# A nanobody interface with CS7.4 from Roseomonas

The starting design is a 126-residue nanobody that lies across the strands of its target, CS7.4 from Roseomonas, making most of its contacts through CDR2 and CDR3.

Target sequence: MERLTGRVIWYQPAKSYGFIQADDGGPDVMVHVTALRAAGLEGLEKGQRLSFAVEDRGGRRGAVAIRVAEGGAER

Starting nanobody: EVQLVESGGGLVQPGGSLRLSCAASGRAATADVLAWYRQAPGKGRELVAGIVRDDFIIYADSVKGRFTISRDNAKNTLYLQMNSLRPEDTAVYYCVAFFIEPPPDDPDWKGIHSYWGQGTLVTVSS

In silico complex, binder last:
Amino acid sequence: MERLTGRVIWYQPAKSYGFIQADDGGPDVMVHVTALRAAGLEGLEKGQRLSFAVEDRGGRRGAVAIRVAEGGAER
Amino acid sequence: EVQLVESGGGLVQPGGSLRLSCAASGRAATADVLAWYRQAPGKGRELVAGIVRDDFIIYADSVKGRFTISRDNAKNTLYLQMNSLRPEDTAVYYCVAFFIEPPPDDPDWKGIHSYWGQGTLVTVSS
């Protein structure tokens, strides 16, 4: 499973999801609260740096295996 | 069926204004997110503005305060009012509808399908 890095464009707790802009210039990727909970995260902030994989199930694409990017705050 | 047809693009001078329209017919009116994305020459597509279901509105930092997204539910039309245009706003602008549905075999997993219009060109130049 290929991993990407990116930054949070927006995340709305009331909607339980947001979008991530991938660093590789590819399409924006949705992140849902279920994937955050699986990673032990409560939510996300705009601009936050993440690493993640993209899972595609029948044309539905979502971020999985989410981690806060270790160098994101500094770089 | 999802149909999205953009209009309103054109050539405009810096500092000028344009209003983009997107006729969103069929199931597009029930999308989870209706958005404007843009693609400048040699660059990837980026979010400009979006309306999430129940009227939560998102703007890219680069356009906040200059662009206004709105929709007319009676006409099923999404708008982007673009004021104080700059040369870096030059791009093809796309109307996009996103649908969040789980696959049939895993109702707890969430992902999105996206449907894109053909795009309308905005050129900001002297």

Residues are numbered sequentially along each chain, not by an antibody scheme. In CDR2, Val52, Phe56 and Ile58 gather around target Trp10. In CDR3, Phe98, Ile100 and Ile112 cover target Tyr17, Phe19 and Met30, while Glu101, Asp106 and Trp109 meet an arginine-rich stretch containing target Arg57, Arg60 and Arg61. From the framework, Tyr37 hydrogen-bonds to target Asp28, and Asp61 pairs with target Lys46.

All structures and binding outcomes here are computed predictions, not measurements. Each trial alters the best design so far, called the reference, and is compared with it.

## CDR2 and the hydrophobic face

As a result of D54Y, much of the predicted affinity is lost. Binder Asp54 forms a salt bridge with target Lys15, whereas the tyrosine variant cannot be placed reliably on the target. Lost charge or added bulk may be responsible, and the starting design remains the reference.

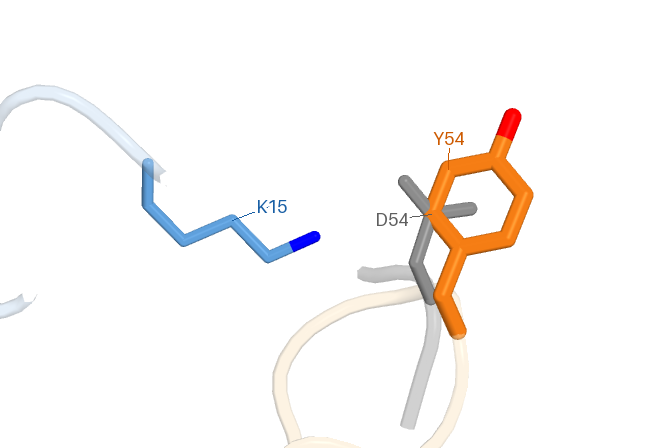
D54Y is laid onto the earlier pose beside target Lys15, with the old side chain gray, the new one orange and the target blue. Only one of the repeated predictions is pictured each time, with dashes for its possible hydrogen bonds; the discussion ignores those that don't recur across predictions.

For Y59F/I112H, the computed verdict is a strong destabilization of binding. In the reference, binder Tyr59 only grazes target Lys46, while Ile112 rests on target Phe19 and Met30 and shares a backbone hydrogen bond with Arg61. The variant has no dependable pose. A polar histidine may suit that hydrophobic patch poorly, but the two swaps are not separated.

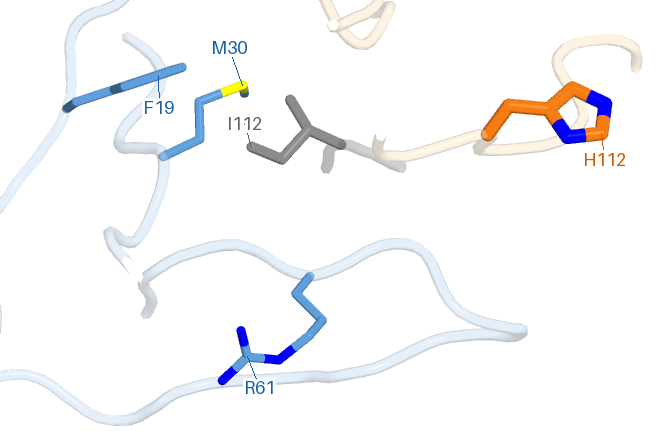
I112H is overlaid on the earlier pose, with target Phe19, Met30 and Arg61.

Swapped into the reference, D32N/I58F severely impairs modelled binding. Binder residue 32 still brushes target Tyr17, and residue 58 still lies against Trp10. Farther away, binder Glu101 loses a backbone hydrogen bond to target Arg60, and Asp106 stops packing against target Arg57. The local contacts do not explain the loss or assign it to either swap.

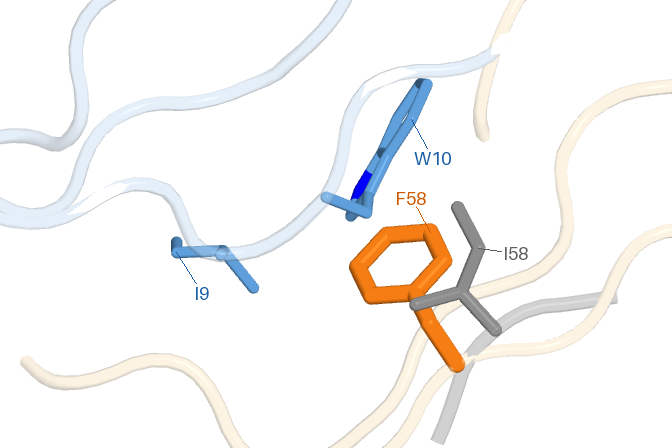
I58F is shown with target Ile9 and Trp10.

On the next prediction, I112F would make binding essentially no different. Phenylalanine keeps the isoleucine's contacts and also reaches target Val29, while binder Asp106 loses its packing on target Arg57. The site appears to accept a larger hydrophobic group without rewarding it, and Ile112 stays.

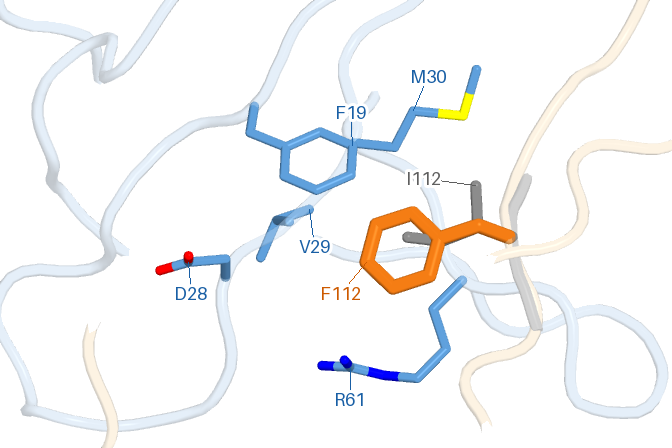
I112F appears among target Phe19, Asp28, Val29, Met30 and Arg61.

## CDR3 and the neighbouring CDR1

K110Y/H113T is predicted to be a large improvement. Binder Lys110 contacts only target His32, whereas tyrosine spans His32 and Thr34, and binder Asp108 gains a backbone hydrogen bond to that threonine. Binder Thr113 stays against target Arg60 but gives up the histidine's contact with Gly59 and its hydrogen bond to the Gly58 backbone.

Also lost are the backbone hydrogen bond of binder Glu101 and the packing of Asp106 and Trp109 on target Arg57 and Arg61, respectively. The aromatic ring's wider coverage plausibly outweighs these losses, although neither swap is tested alone. Both enter the reference.

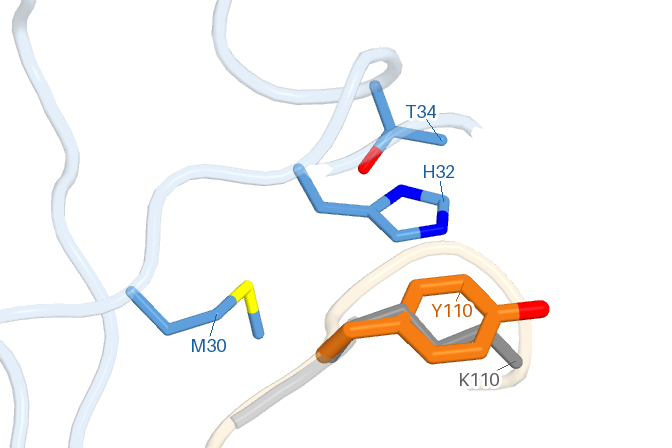
K110Y is shown with target Met30, His32 and Thr34.

Adding D32V to the binder is expected to make binding much weaker. Valine packs against target Tyr17, which the aspartate scarcely reaches. Binder Val33 also gains contact with target Trp10, and Glu101 recovers its backbone hydrogen bond. These gains do not explain the result; perhaps the aspartate supports the shape of CDR1.

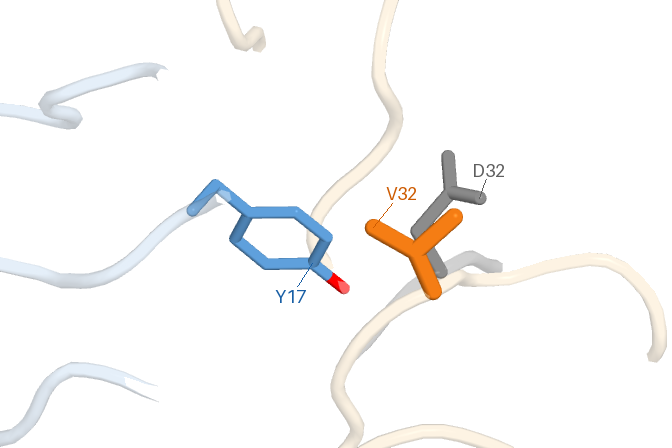
D32V is shown beside target Tyr17.

As a result of W109R, predicted affinity falls steeply. Binder Trp109 hydrogen-bonds to target Glu55 and lies against Glu55, Arg57 and Arg60. Arginine forfeits these contacts and brings a positive charge close to Arg57, so repulsion is a likely cause. Binder Thr113 also loses contact with target Arg60.

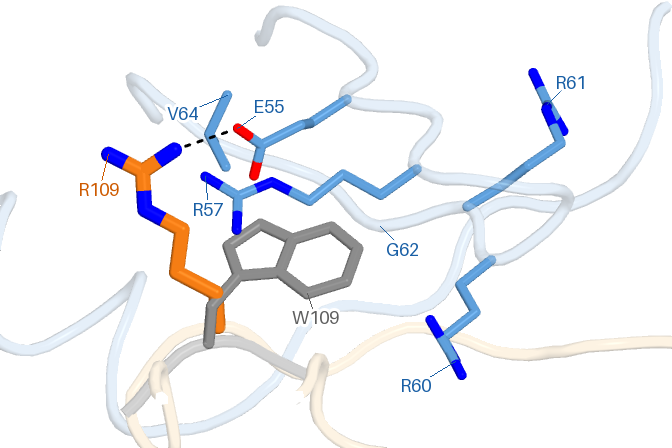
W109R appears with target Glu55, Arg57, Arg60, Arg61, Gly62 and Val64.

The modelled verdict on F98M is that it greatly destabilizes binding. Both side chains touch target Phe19, although binder Thr113 again parts from target Arg60. A flexible methionine may be a poor substitute for the fit between two aromatic rings.

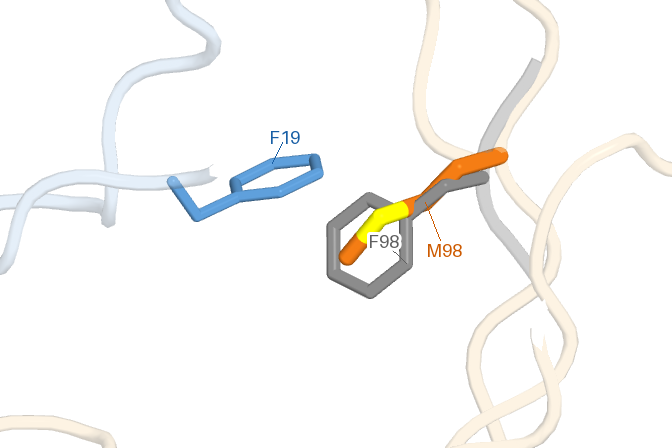
F98M is shown beside target Phe19.

Introduced into the reference, D106N impairs predicted binding. Binder Asp106 forms a salt bridge with target Arg57, which asparagine only skims. Because the two side chains are similar in size, the loss probably reflects the missing charge.

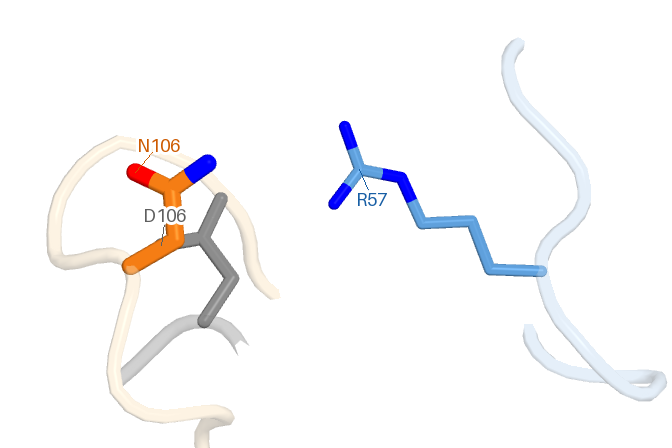
D106N is shown beside target Arg57.

By prediction, F98M/W109F would make binding far weaker. Binder Met98 still meets target Phe19. Phe109 keeps the tryptophan's packing partners and adds target Gly62 and Val64, but loses the hydrogen bond to Glu55, and binder Thr113 leaves target Arg60. Since F98M alone carries a large penalty, this trial says little about Phe109, and neither swap is kept.

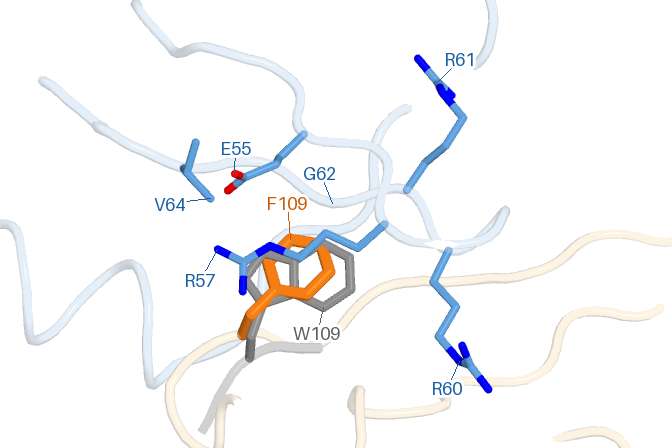
W109F appears with target Glu55, Arg57, Arg60, Arg61, Gly62 and Val64.

## Around target Lys15 and Met30, and the CDR1 edge

R53G/I112A is likely an improvement, according to the prediction. Binder Arg53 makes a backbone hydrogen bond to target Lys15, which glycine hardly contacts. Binder Ala112 no longer reaches target Phe19 but retains Met30 and the backbone pairing with Arg61.

Elsewhere, binder Val33 gains target Trp10 and Val52 gains target Tyr17, while the Asp54 salt bridge and the Thr113 contact disappear. Smaller side chains may let the nanobody settle against the two aromatic residues, though neither swap can be credited alone. Both are carried forward. The gain also suggests that the earlier D54Y penalty involves more than a broken salt bridge.

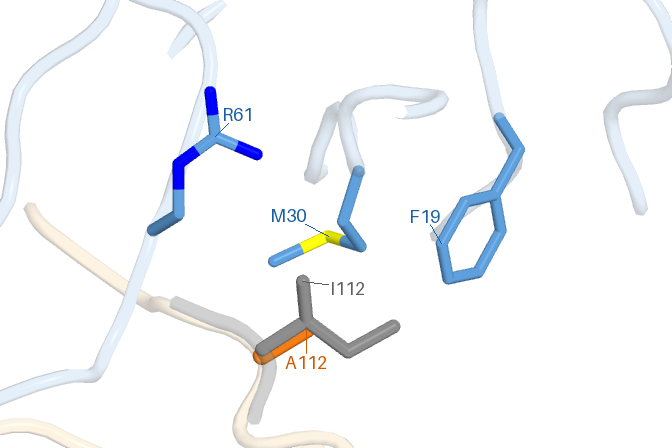
I112A is shown with target Phe19, Met30 and Arg61.

Adding T30S should leave modelled binding about the same. Neither threonine nor serine makes a lasting target contact from this CDR1 position, so the missing methyl group seems unimportant. The reference keeps Thr30.

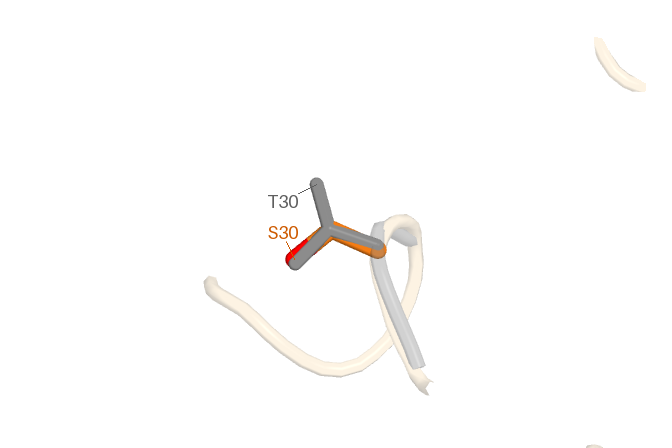
T30S is shown with no target residue close enough to draw.

## The arginine-rich stretch and the interface rim

As a result of P103D, predicted affinity is gained. Binder Pro103 touches target Arg57 in the starting design but has no persistent contact in the current reference. Aspartate both packs against Arg57 and forms a salt bridge with it, so a further negative charge appears to suit this basic surface. The swap joins the reference.

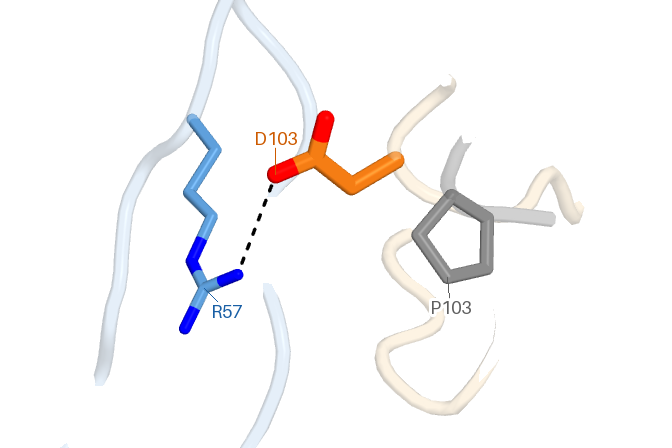
P103D is shown beside target Arg57.

For F56Y, the computed verdict is roughly neutral for binding. Binder Phe56 by now packs only against target Gln12, and tyrosine does the same. The added hydroxyl finds no evident partner, and the swap is not retained.

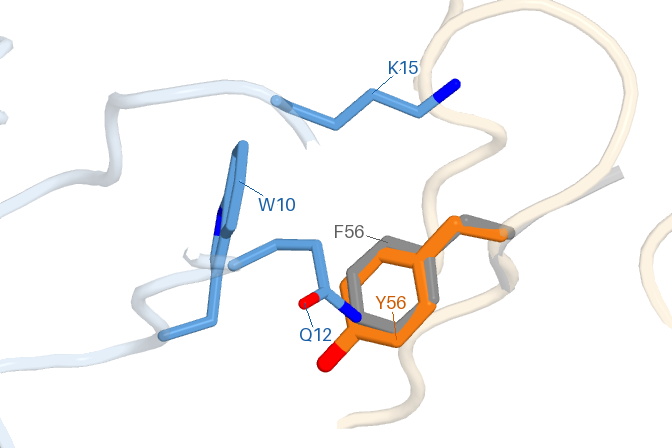
F56Y appears with target Trp10, Gln12 and Lys15.

Swapped into the reference, W109A scarcely alters predicted binding. Alanine keeps contact with target Arg57 but loses the tryptophan's interactions with Glu55 and Arg60. Meanwhile, binder Asp103 replaces Glu101 as the salt-bridge partner of target Arg60, which may compensate. Trp109 stays, but its ring seems dispensable in this background, consistent with charge being the difficulty in W109R.

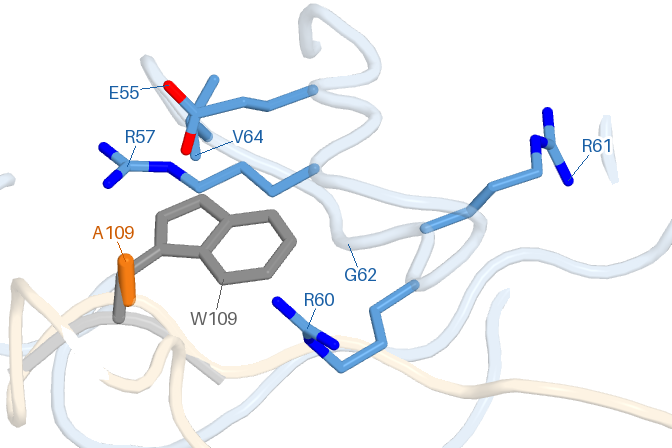
W109A appears with target Glu55, Arg57, Arg60, Arg61, Gly62 and Val64.

On this prediction, T30S/D108G would make binding little different. Binder residue 30 still lacks a stable contact, and glycine preserves the hydrogen bond from residue 108 to target Thr34. That bond uses the binder's backbone, which probably explains why the side chain can go. Neither swap is adopted.

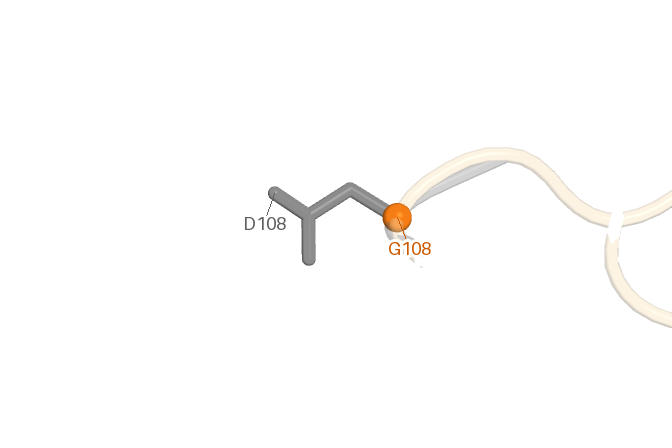
D108G is shown with no target residue near enough to draw.

## What the target wants from a binder

The best design overall carries R53G/P103D/K110Y/I112A/H113T and is predicted to bind far better than the start, with a confidently modelled interface.

Final nanobody: EVQLVESGGGLVQPGGSLRLSCAASGRAATADVLAWYRQAPGKGRELVAGIVGDDFIIYADSVKGRFTISRDNAKNTLYLQMNSLRPEDTAVYYCVAFFIEPDPDDPDWYGATSYWGQGTLVTVSS

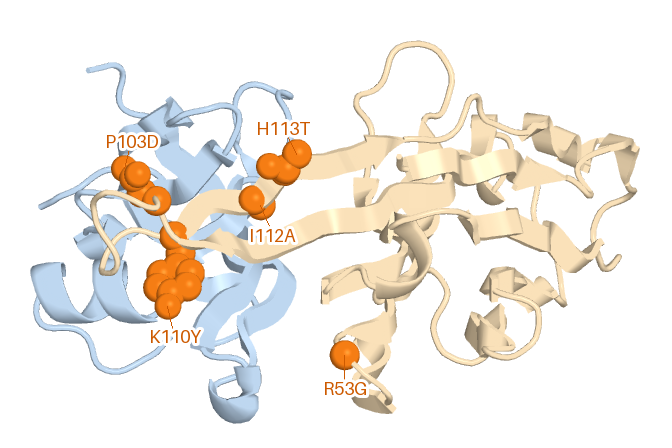
The whole final complex has the target in pale blue, the binder in pale orange and the side chains that differ from the start as orange spheres.

The predictions favor hydrophobic cover for target Trp10, Tyr17, Phe19 and Met30, supplied by binder Val33, Val52, Ile58, Phe98, Ile100 and Ala112. Position 98 prefers phenylalanine to methionine, while position 112 accepts nonpolar side chains of varied size that preserve its backbone bond to target Arg61. Tyr110, over target His32 and Thr34, is favored together with Thr113, as Gly53 is together with Ala112. The framework contacts of Tyr37 and Asp61 persist but are untested.

Near target Arg57, the predictions favor acidic residues at binder positions 103 and 106, with either tryptophan or alanine tolerated at 109. They argue against arginine at 109, tyrosine at 54 and valine in place of Asp32, and against the pairs D32N/I58F and Y59F/I112H. Overall, the favored binder meets the target's aromatic face with nonpolar side chains and its arginines with negative charge.